Target, the GTP-dependent dephospho-CoA kinase of Sulfolobus acidocaldarius: MPRSLRAELSKPYGVLFINENKLKQFLINKSNSRLITVGDVVTQTILKFHIKPFLAIVDGKTKRKLVKENFGQFEYIKVKNEPGLIRLSTIREIKDILVHNENDKILMVDGEEDLLVIPVVIYGNFGDIIIYGQPNAGVVVTLNNDFLKRRVLEIFKKFQVTSC

Starting design, a 76-residue minibinder: MSLKEQLYALADKLLSESLNISEAAFDAFVAAFNRIIYGFKKSGEEIDEEERKVVDRMEDKLLEIQADGNFRRFFQ

Predicted structure:
């Protein structure tokens, strides 16, 4: 988990859920919205609910289990994302999926996937449901909107400047 | 104040709010809510059934405010 996302736990990027049954009911009630999961644990949780995400982004450490348990349900796309970075080719892949509404994708990330929530917000649609895990806290649920996109763009700009 | 008292105090304020609050007010509610929930987790203090109902209502309210999109009208 990158430090910038961990430092933002107390910030208004999303509402912390600690009750799995409540999360399941919320998602069932929002079945008309695209669901994007970022992280292996939250993706496995959603799949256990028998809920099919529009896009799941995972680091591939659970690849064999995910493919075995969900054979034929998803297109698996392998990408690379070096730790602490956001790779431009991976941003383009995420953008293409979100902009062209290409459902039923699992993006298998060789590297770290958690920073990829940034392009998911930026290129996603108003009303997309984005779910990611917060270590030792629970699952964060947020609904994409113009406000969130501006906040994430500000973080992205600071991150790019720092890496130079 | 105890975490329980903080939770009920925040709930009183949040659950009485309309859906078209300011961006700053929404940010403050989410930050305070997440901090209280994290506080319960860190301390190991259990959330009882009544507190859980309050937490559920607050989560619903915060997501309804976010989904409503009224921020766009008050965003300046």
């Amino acid at each position: 988990m990158p430090r910038s996302l961990r430092a933002e736990l107390s910030k208004p990027y999303g509402v912390l859920f600690i009750n799995e049954n409540k999360l399941k009911q919320f998602l069932i009630n929002k079945s008309n919205s695209r669901l994007i999961t970022v992280g292996d644990v939250v993706t496995q949780t959603i799949l256990k609910f028998h809920i099919k995400p529009f896009l799941a982004i995972v680091d591939g450490k659970t690849k064999r289990k995910l493919v075995k348990e969900n054979f034929g349900q998803f297109e698996y796309i392998k990408v690379k994302n070096e730790p602490g970075l956001i790779r431009l080719s991976t941003i383009r892949e995420i953008k293409d999926i979100l902009v062209h509404n290409e459902n039923d994708k699992i993006l298998m990330v060789d590297g770290e996937e958690d920073l990829l929530v940034i392009p998911v917000v930026i290129y996603g649609n108003f009303g997309d449901i984005i779910i990611y895990g917060q270590p030792n806290a629970g699952v964060v649920v947020t609904l994409n909107n113009d406000f969130l996109k501006r906040r994430v763009l500000e973080i992205f700009k600071k991150f790019q400047v720092t890496s130079c | 104040m105890s975490l329980k008292e903080q939770l009920y105090a925040l709930a009183d304020k949040l659950l009485s709010e309309s859906l078209n609050i300011s961006e700053a007010a929404f940010d403050a509610f989410v930050a305070a809510f997440n901090r209280i929930i994290y506080g319960f987790k860190k301390s190991g203090e259990e959330i009882d059934e009544e507190e859980r109902k309050v937490v559920d209502r607050m989560e619903d309210k915060l997501l309804e405010i976010q989904a409503d999109g009224n921020f766009r009208r008050f965003f300046q």

The target site includes strand residues V15, L16, F17, A137 and V141 to L143, loop residues such as G14, I18 and N145, and helical residues K22, F26, F147, R150 and R151. The binder meets it mainly through helices 2 and 3. Every binding verdict here, like every structure, comes from computation rather than measurement. Each variant is built on and compared with the template, the best design so far.

## Variant 1

Q: What is the expected effect on binding of Q66->M, in helix 3?

A: It is expected to enhance binding. Q66 hydrogen-bonds to target T142 and the L143 backbone. Methionine gives up those bonds but keeps the packing on L143 and the backbone bond to N145, and also rests against V15 and T142. A long nonpolar side chain may suit this largely hydrophobic patch. M66 enters the template.

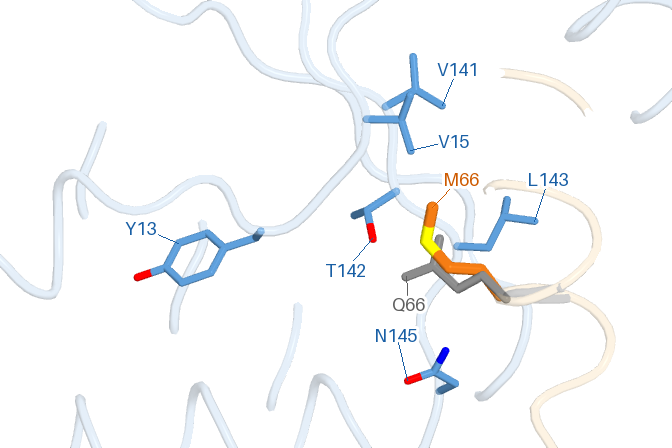
Q66->M beside target V15, T142, L143 and N145, with the old side chain gray, the new one orange and target residues blue. In every panel, a dashed line is a polar contact in that particular model; the description keeps to bonds found in a majority of the models.

## Variant 2

Q: Would you keep or drop E23->L in helix 2 combined with F71->Y in a loop?

A: Drop it; predicted binding suffers badly. In the template, both residues lie against target F147, and E23 forms a salt bridge with target R150. Leucine cannot form that bridge, and tyrosine adds a hydroxyl. The variant cannot be placed reliably on the target, and either mutation could be responsible.

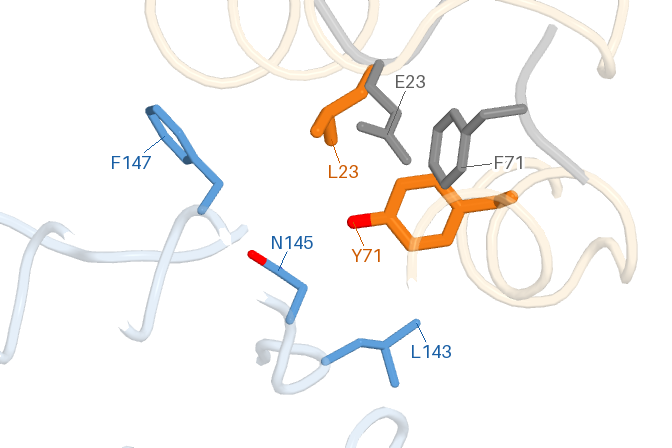
E23->L and F71->Y near target L143, N145 and F147, with the old binder laid onto the new pose.

## Variant 3

Q: Does V30->Y, in helix 2, damage the interface?

A: Yes, binding is predicted to suffer greatly. V30 only grazes target G14, and the tyrosine variant has no trustworthy bound structure. There may be too little room for a ring so near the target backbone. V30 stays.

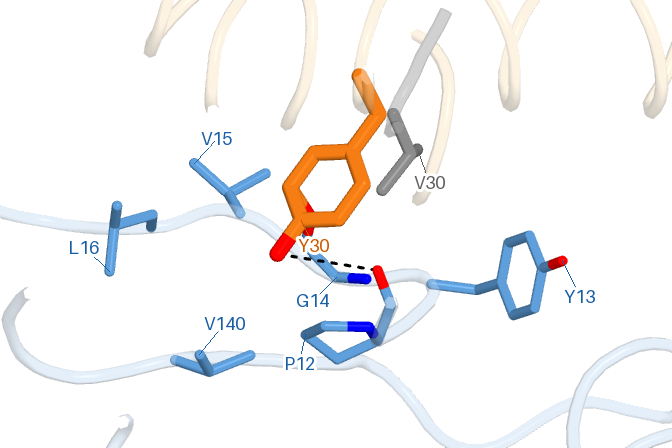
V30->Y with target P12 through L16 and V140.

## Variant 4

Q: What happens to affinity when M66->T is introduced into helix 3?

A: Predicted affinity falls. M66 reaches target V15, T142 and L143, whereas the contacts of T66 are uncertain. Short, branched threonine probably cannot cover the same surface. The template keeps methionine.

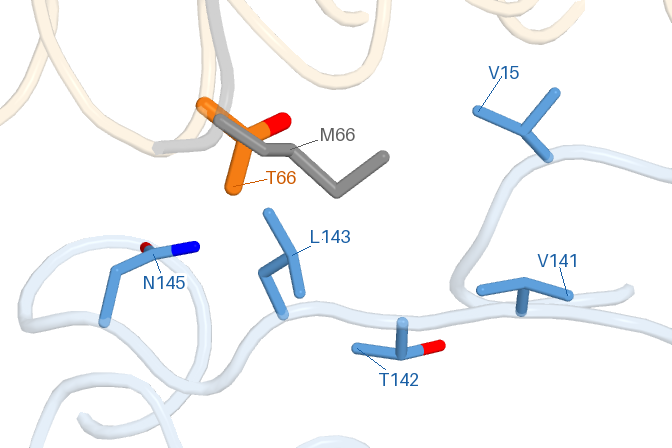
M66->T beside target V15, T142 and L143.

## Variant 5

Q: Should E23->W, in helix 2, be considered a gain-of-binding variant?

A: No, it shows a large predicted loss. E23 touches target F147 and pairs with R150; with tryptophan, no dependable binding arrangement emerges. Both replacements tried here remove the negative charge, suggesting that it matters, though bulk could also hurt. E23 stays.

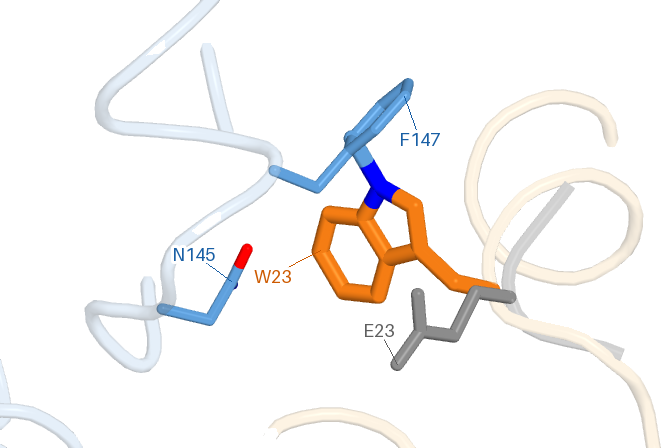
E23->W near target N145 and F147, with the old binder superposed on the new pose.

## Variant 6

Q: Is E59->R, in helix 3, beneficial, detrimental or neutral?

A: About neutral, by prediction. Both side chains lie on target V15 and F17. Arginine trades a salt bridge with target K22 for a hydrogen bond to the L16 backbone. K22 also pairs with binder D56 instead of D60. These exchanges may cancel, and the template is unchanged.

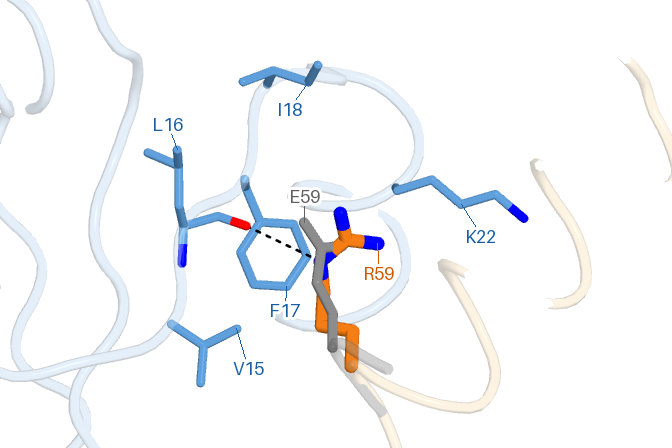
E59->R with target V15, L16, F17 and K22.

## Variant 7

Q: What effect is expected from I37->M in helix 2 together with V55->I in helix 3?

A: They are expected to enhance binding greatly. I37 contacts target L16, while M37 spans L16 and I18. V55 touches that same I18, but I55 has no lasting target contact. Elsewhere, target V15 gains binder L63 and loses E59. Flexible methionine covering both hydrophobic residues is a plausible cause, but neither mutation is tested alone. Both enter the template.

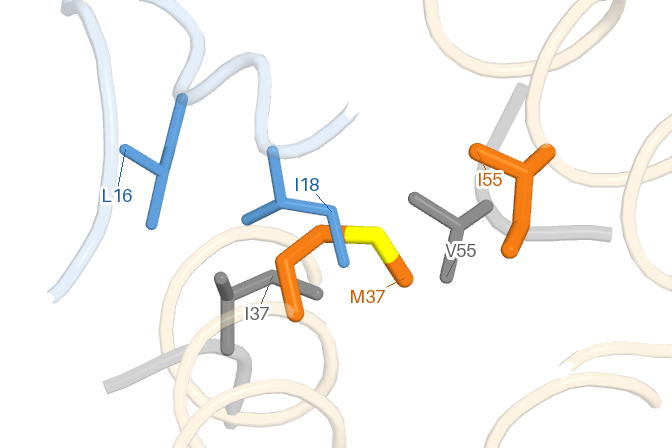
I37->M and V55->I with target L16 and I18.

## Variant 8

Q: Would you keep or drop D68->F, in helix 3?

A: Either way; predicted binding hardly shifts. D68 just brushes target F126, and phenylalanine finds no stable partner. Despite some contact changes elsewhere, this position seems too peripheral for a hydrophobic ring to help. The template retains D68.

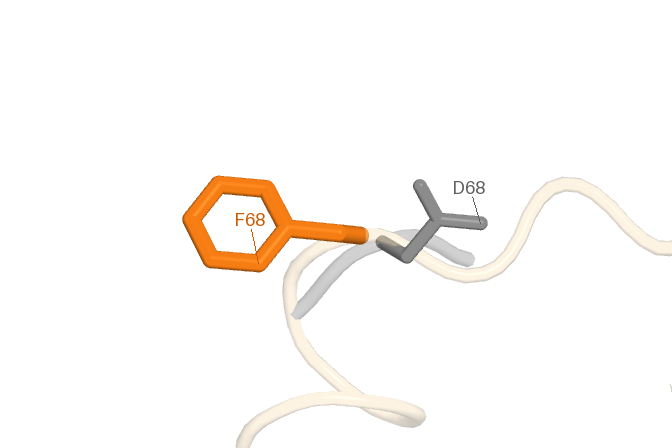
D68->F, with no target residue close enough to be drawn.

## Variant 9

Q: Do E51->A and M66->E, both in helix 3, damage the interface?

A: Yes, modelled binding suffers severely. Position 51 makes no consistent target contact before or after. E66 hydrogen-bonds to target T142, N145 and the L143 backbone, but binder D27 loses its salt bridge with target R151. Taking a charge out of water at position 66 may cost more than the new bonds repay, although A51 could contribute. Neither is kept.

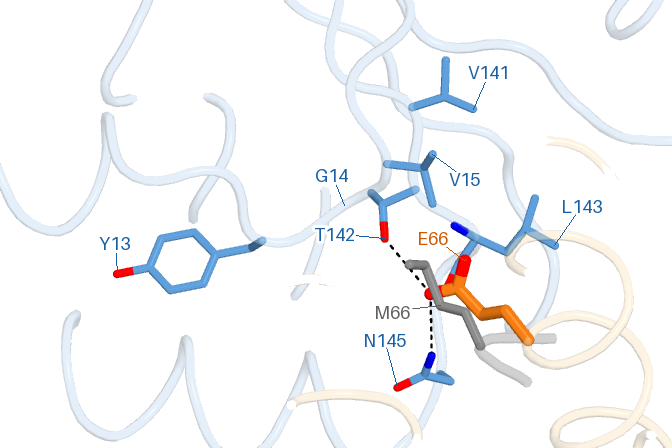
M66->E beside target T142, L143 and N145.

## Variant 10

Q: What happens to affinity with R52->E, in helix 3?

A: Computed affinity rises slightly. R52 only skims target N19, whereas E52 forms a salt bridge with target K22. That lysine also gains a bridge to binder D56 and loses one to D60. Reversing the charge near K22 probably explains the small gain. E52 joins the template.

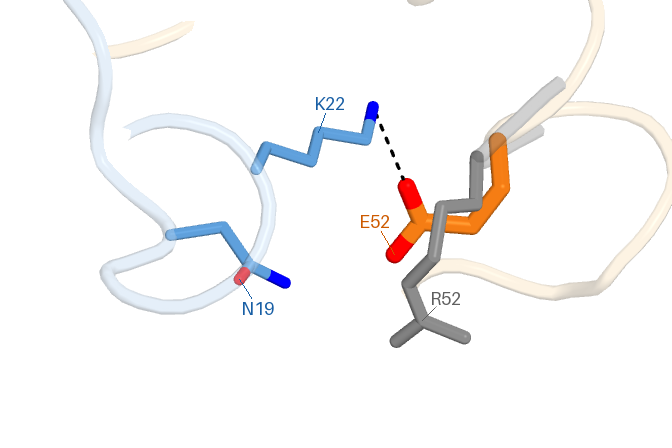
R52->E with target N19 and K22.

## Variant 11

Q: Do N34->Q and K41->M, both in helix 2, make a gain-of-binding variant?

A: No, predicted binding drops sharply. N34 hydrogen-bonds to the backbone of target G14 and L16; the longer glutamine loses those bonds and leans on P12. M41 keeps lysine's contacts with target I18 and A137. Binder E52 and D56 also lose their bridges to target K22. The lost backbone bonds are a likely cause, though the pair leaves this unproven. The template stands.

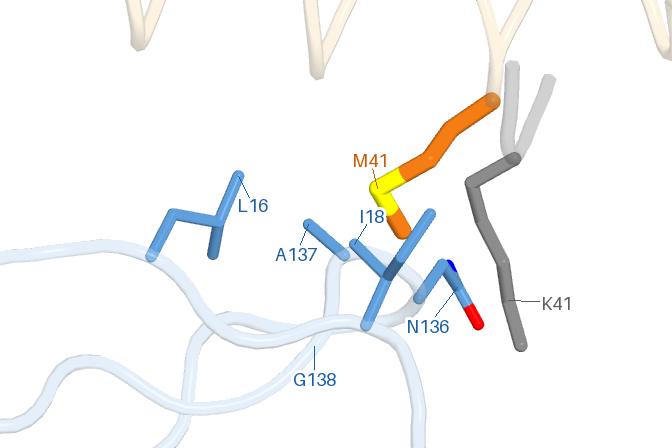
K41->M near target I18, N136 and A137.

## Variant 12

Q: Which label fits F33->H in helix 2 plus I47->R in a loop: beneficial, detrimental or neutral?

A: Slightly beneficial, as predicted. F33 sits against target V15, while H33 only brushes V15 and L16. Position 47 grazes target I18 with either side chain. These contacts do not explain the gain, though elsewhere binder E52 and D56 settle against target K22, and binder E59 against V15. Both mutations are carried forward.

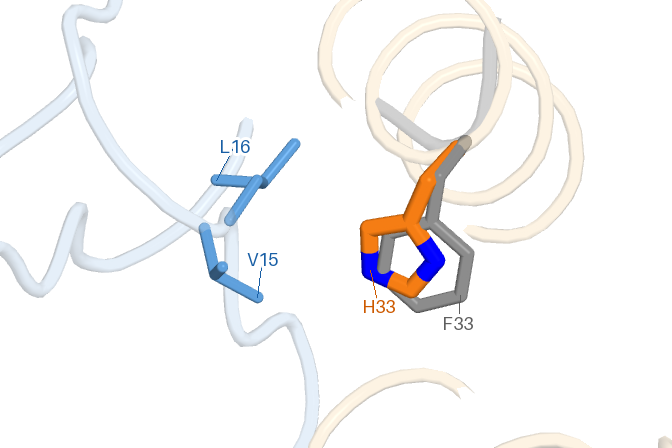
F33->H beside target V15 and L16.

## Variant 13

Q: What is the expected effect of Y38->Q, in helix 2?

A: It is expected to have essentially no effect. Tyrosine touches target A137, and glutamine touches L16 instead. One contact may simply substitute for the other. Y38 remains in the template.

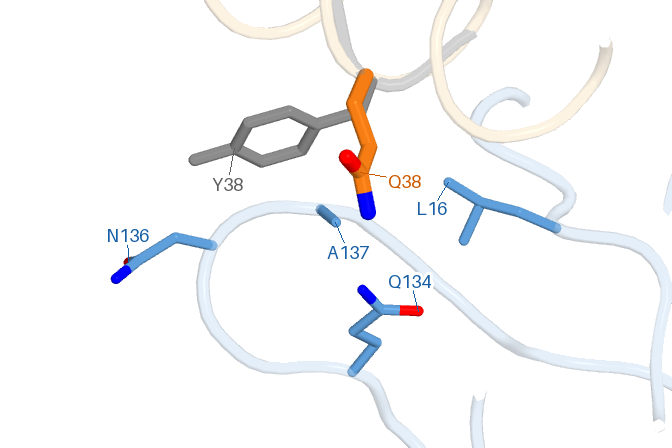
Y38->Q with target L16, Q134 and A137.

## Variant 14

Q: Would you keep or drop E59->Q, in helix 3?

A: Keep it; predicted binding improves slightly. Glutamine preserves the packing on target V15 and F17 and adds a hydrogen bond to the L16 backbone, while binder E23 regains its bridge to target R150. Arginine makes the same backbone bond without a gain in variant 6, but there it sacrifices a bridge to target K22. Here E59 has no such bridge to lose, which may explain the difference.

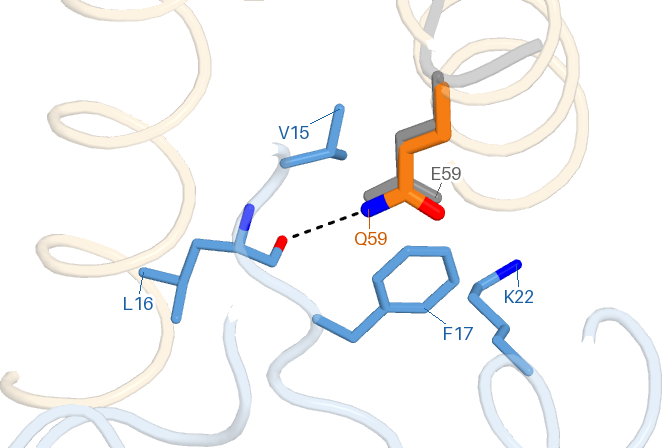
E59->Q with target V15, L16, F17 and K22.

## The resulting design

Variant 14 is the best design overall: MSLKEQLYALADKLLSESLNISEAAFDAFVAAHNRIMYGFKKSGEERDEEEEKVIDRMQDKLLEIMADGNFRRFFQ

It carries F33->H, I37->M, I47->R, R52->E, V55->I, E59->Q and Q66->M. Its interface is modelled with confidence, and its predicted binding is far better than the starting design's.

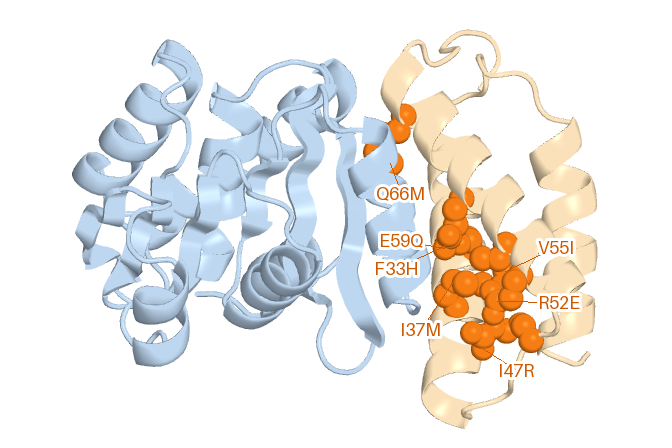
The final complex, with the target pale blue, the binder pale orange and side chains that differ from the start as orange spheres.

The predictions favor nonpolar cover along the target's strands: binder M37 on target L16 and I18 (introduced along with binder I55), binder L62 and L63 around target V15, and binder M66 on target T142 and L143. They also favor neutral amides, N34 and Q59, that hydrogen-bond to the target backbone. Acidic binder residues meet the target's basic ones: E23 with R150, D27 with R151, and E52 and D56 with K22. Binder positions 38 and 68 tolerate the replacements tried.

The predictions argue against a bulky ring at binder position 23 or 30, and against threonine at 66. On the less direct evidence of paired mutations, they also disfavor leucine at 23, tyrosine at 71, a negative charge at 66 and a longer amide at 34.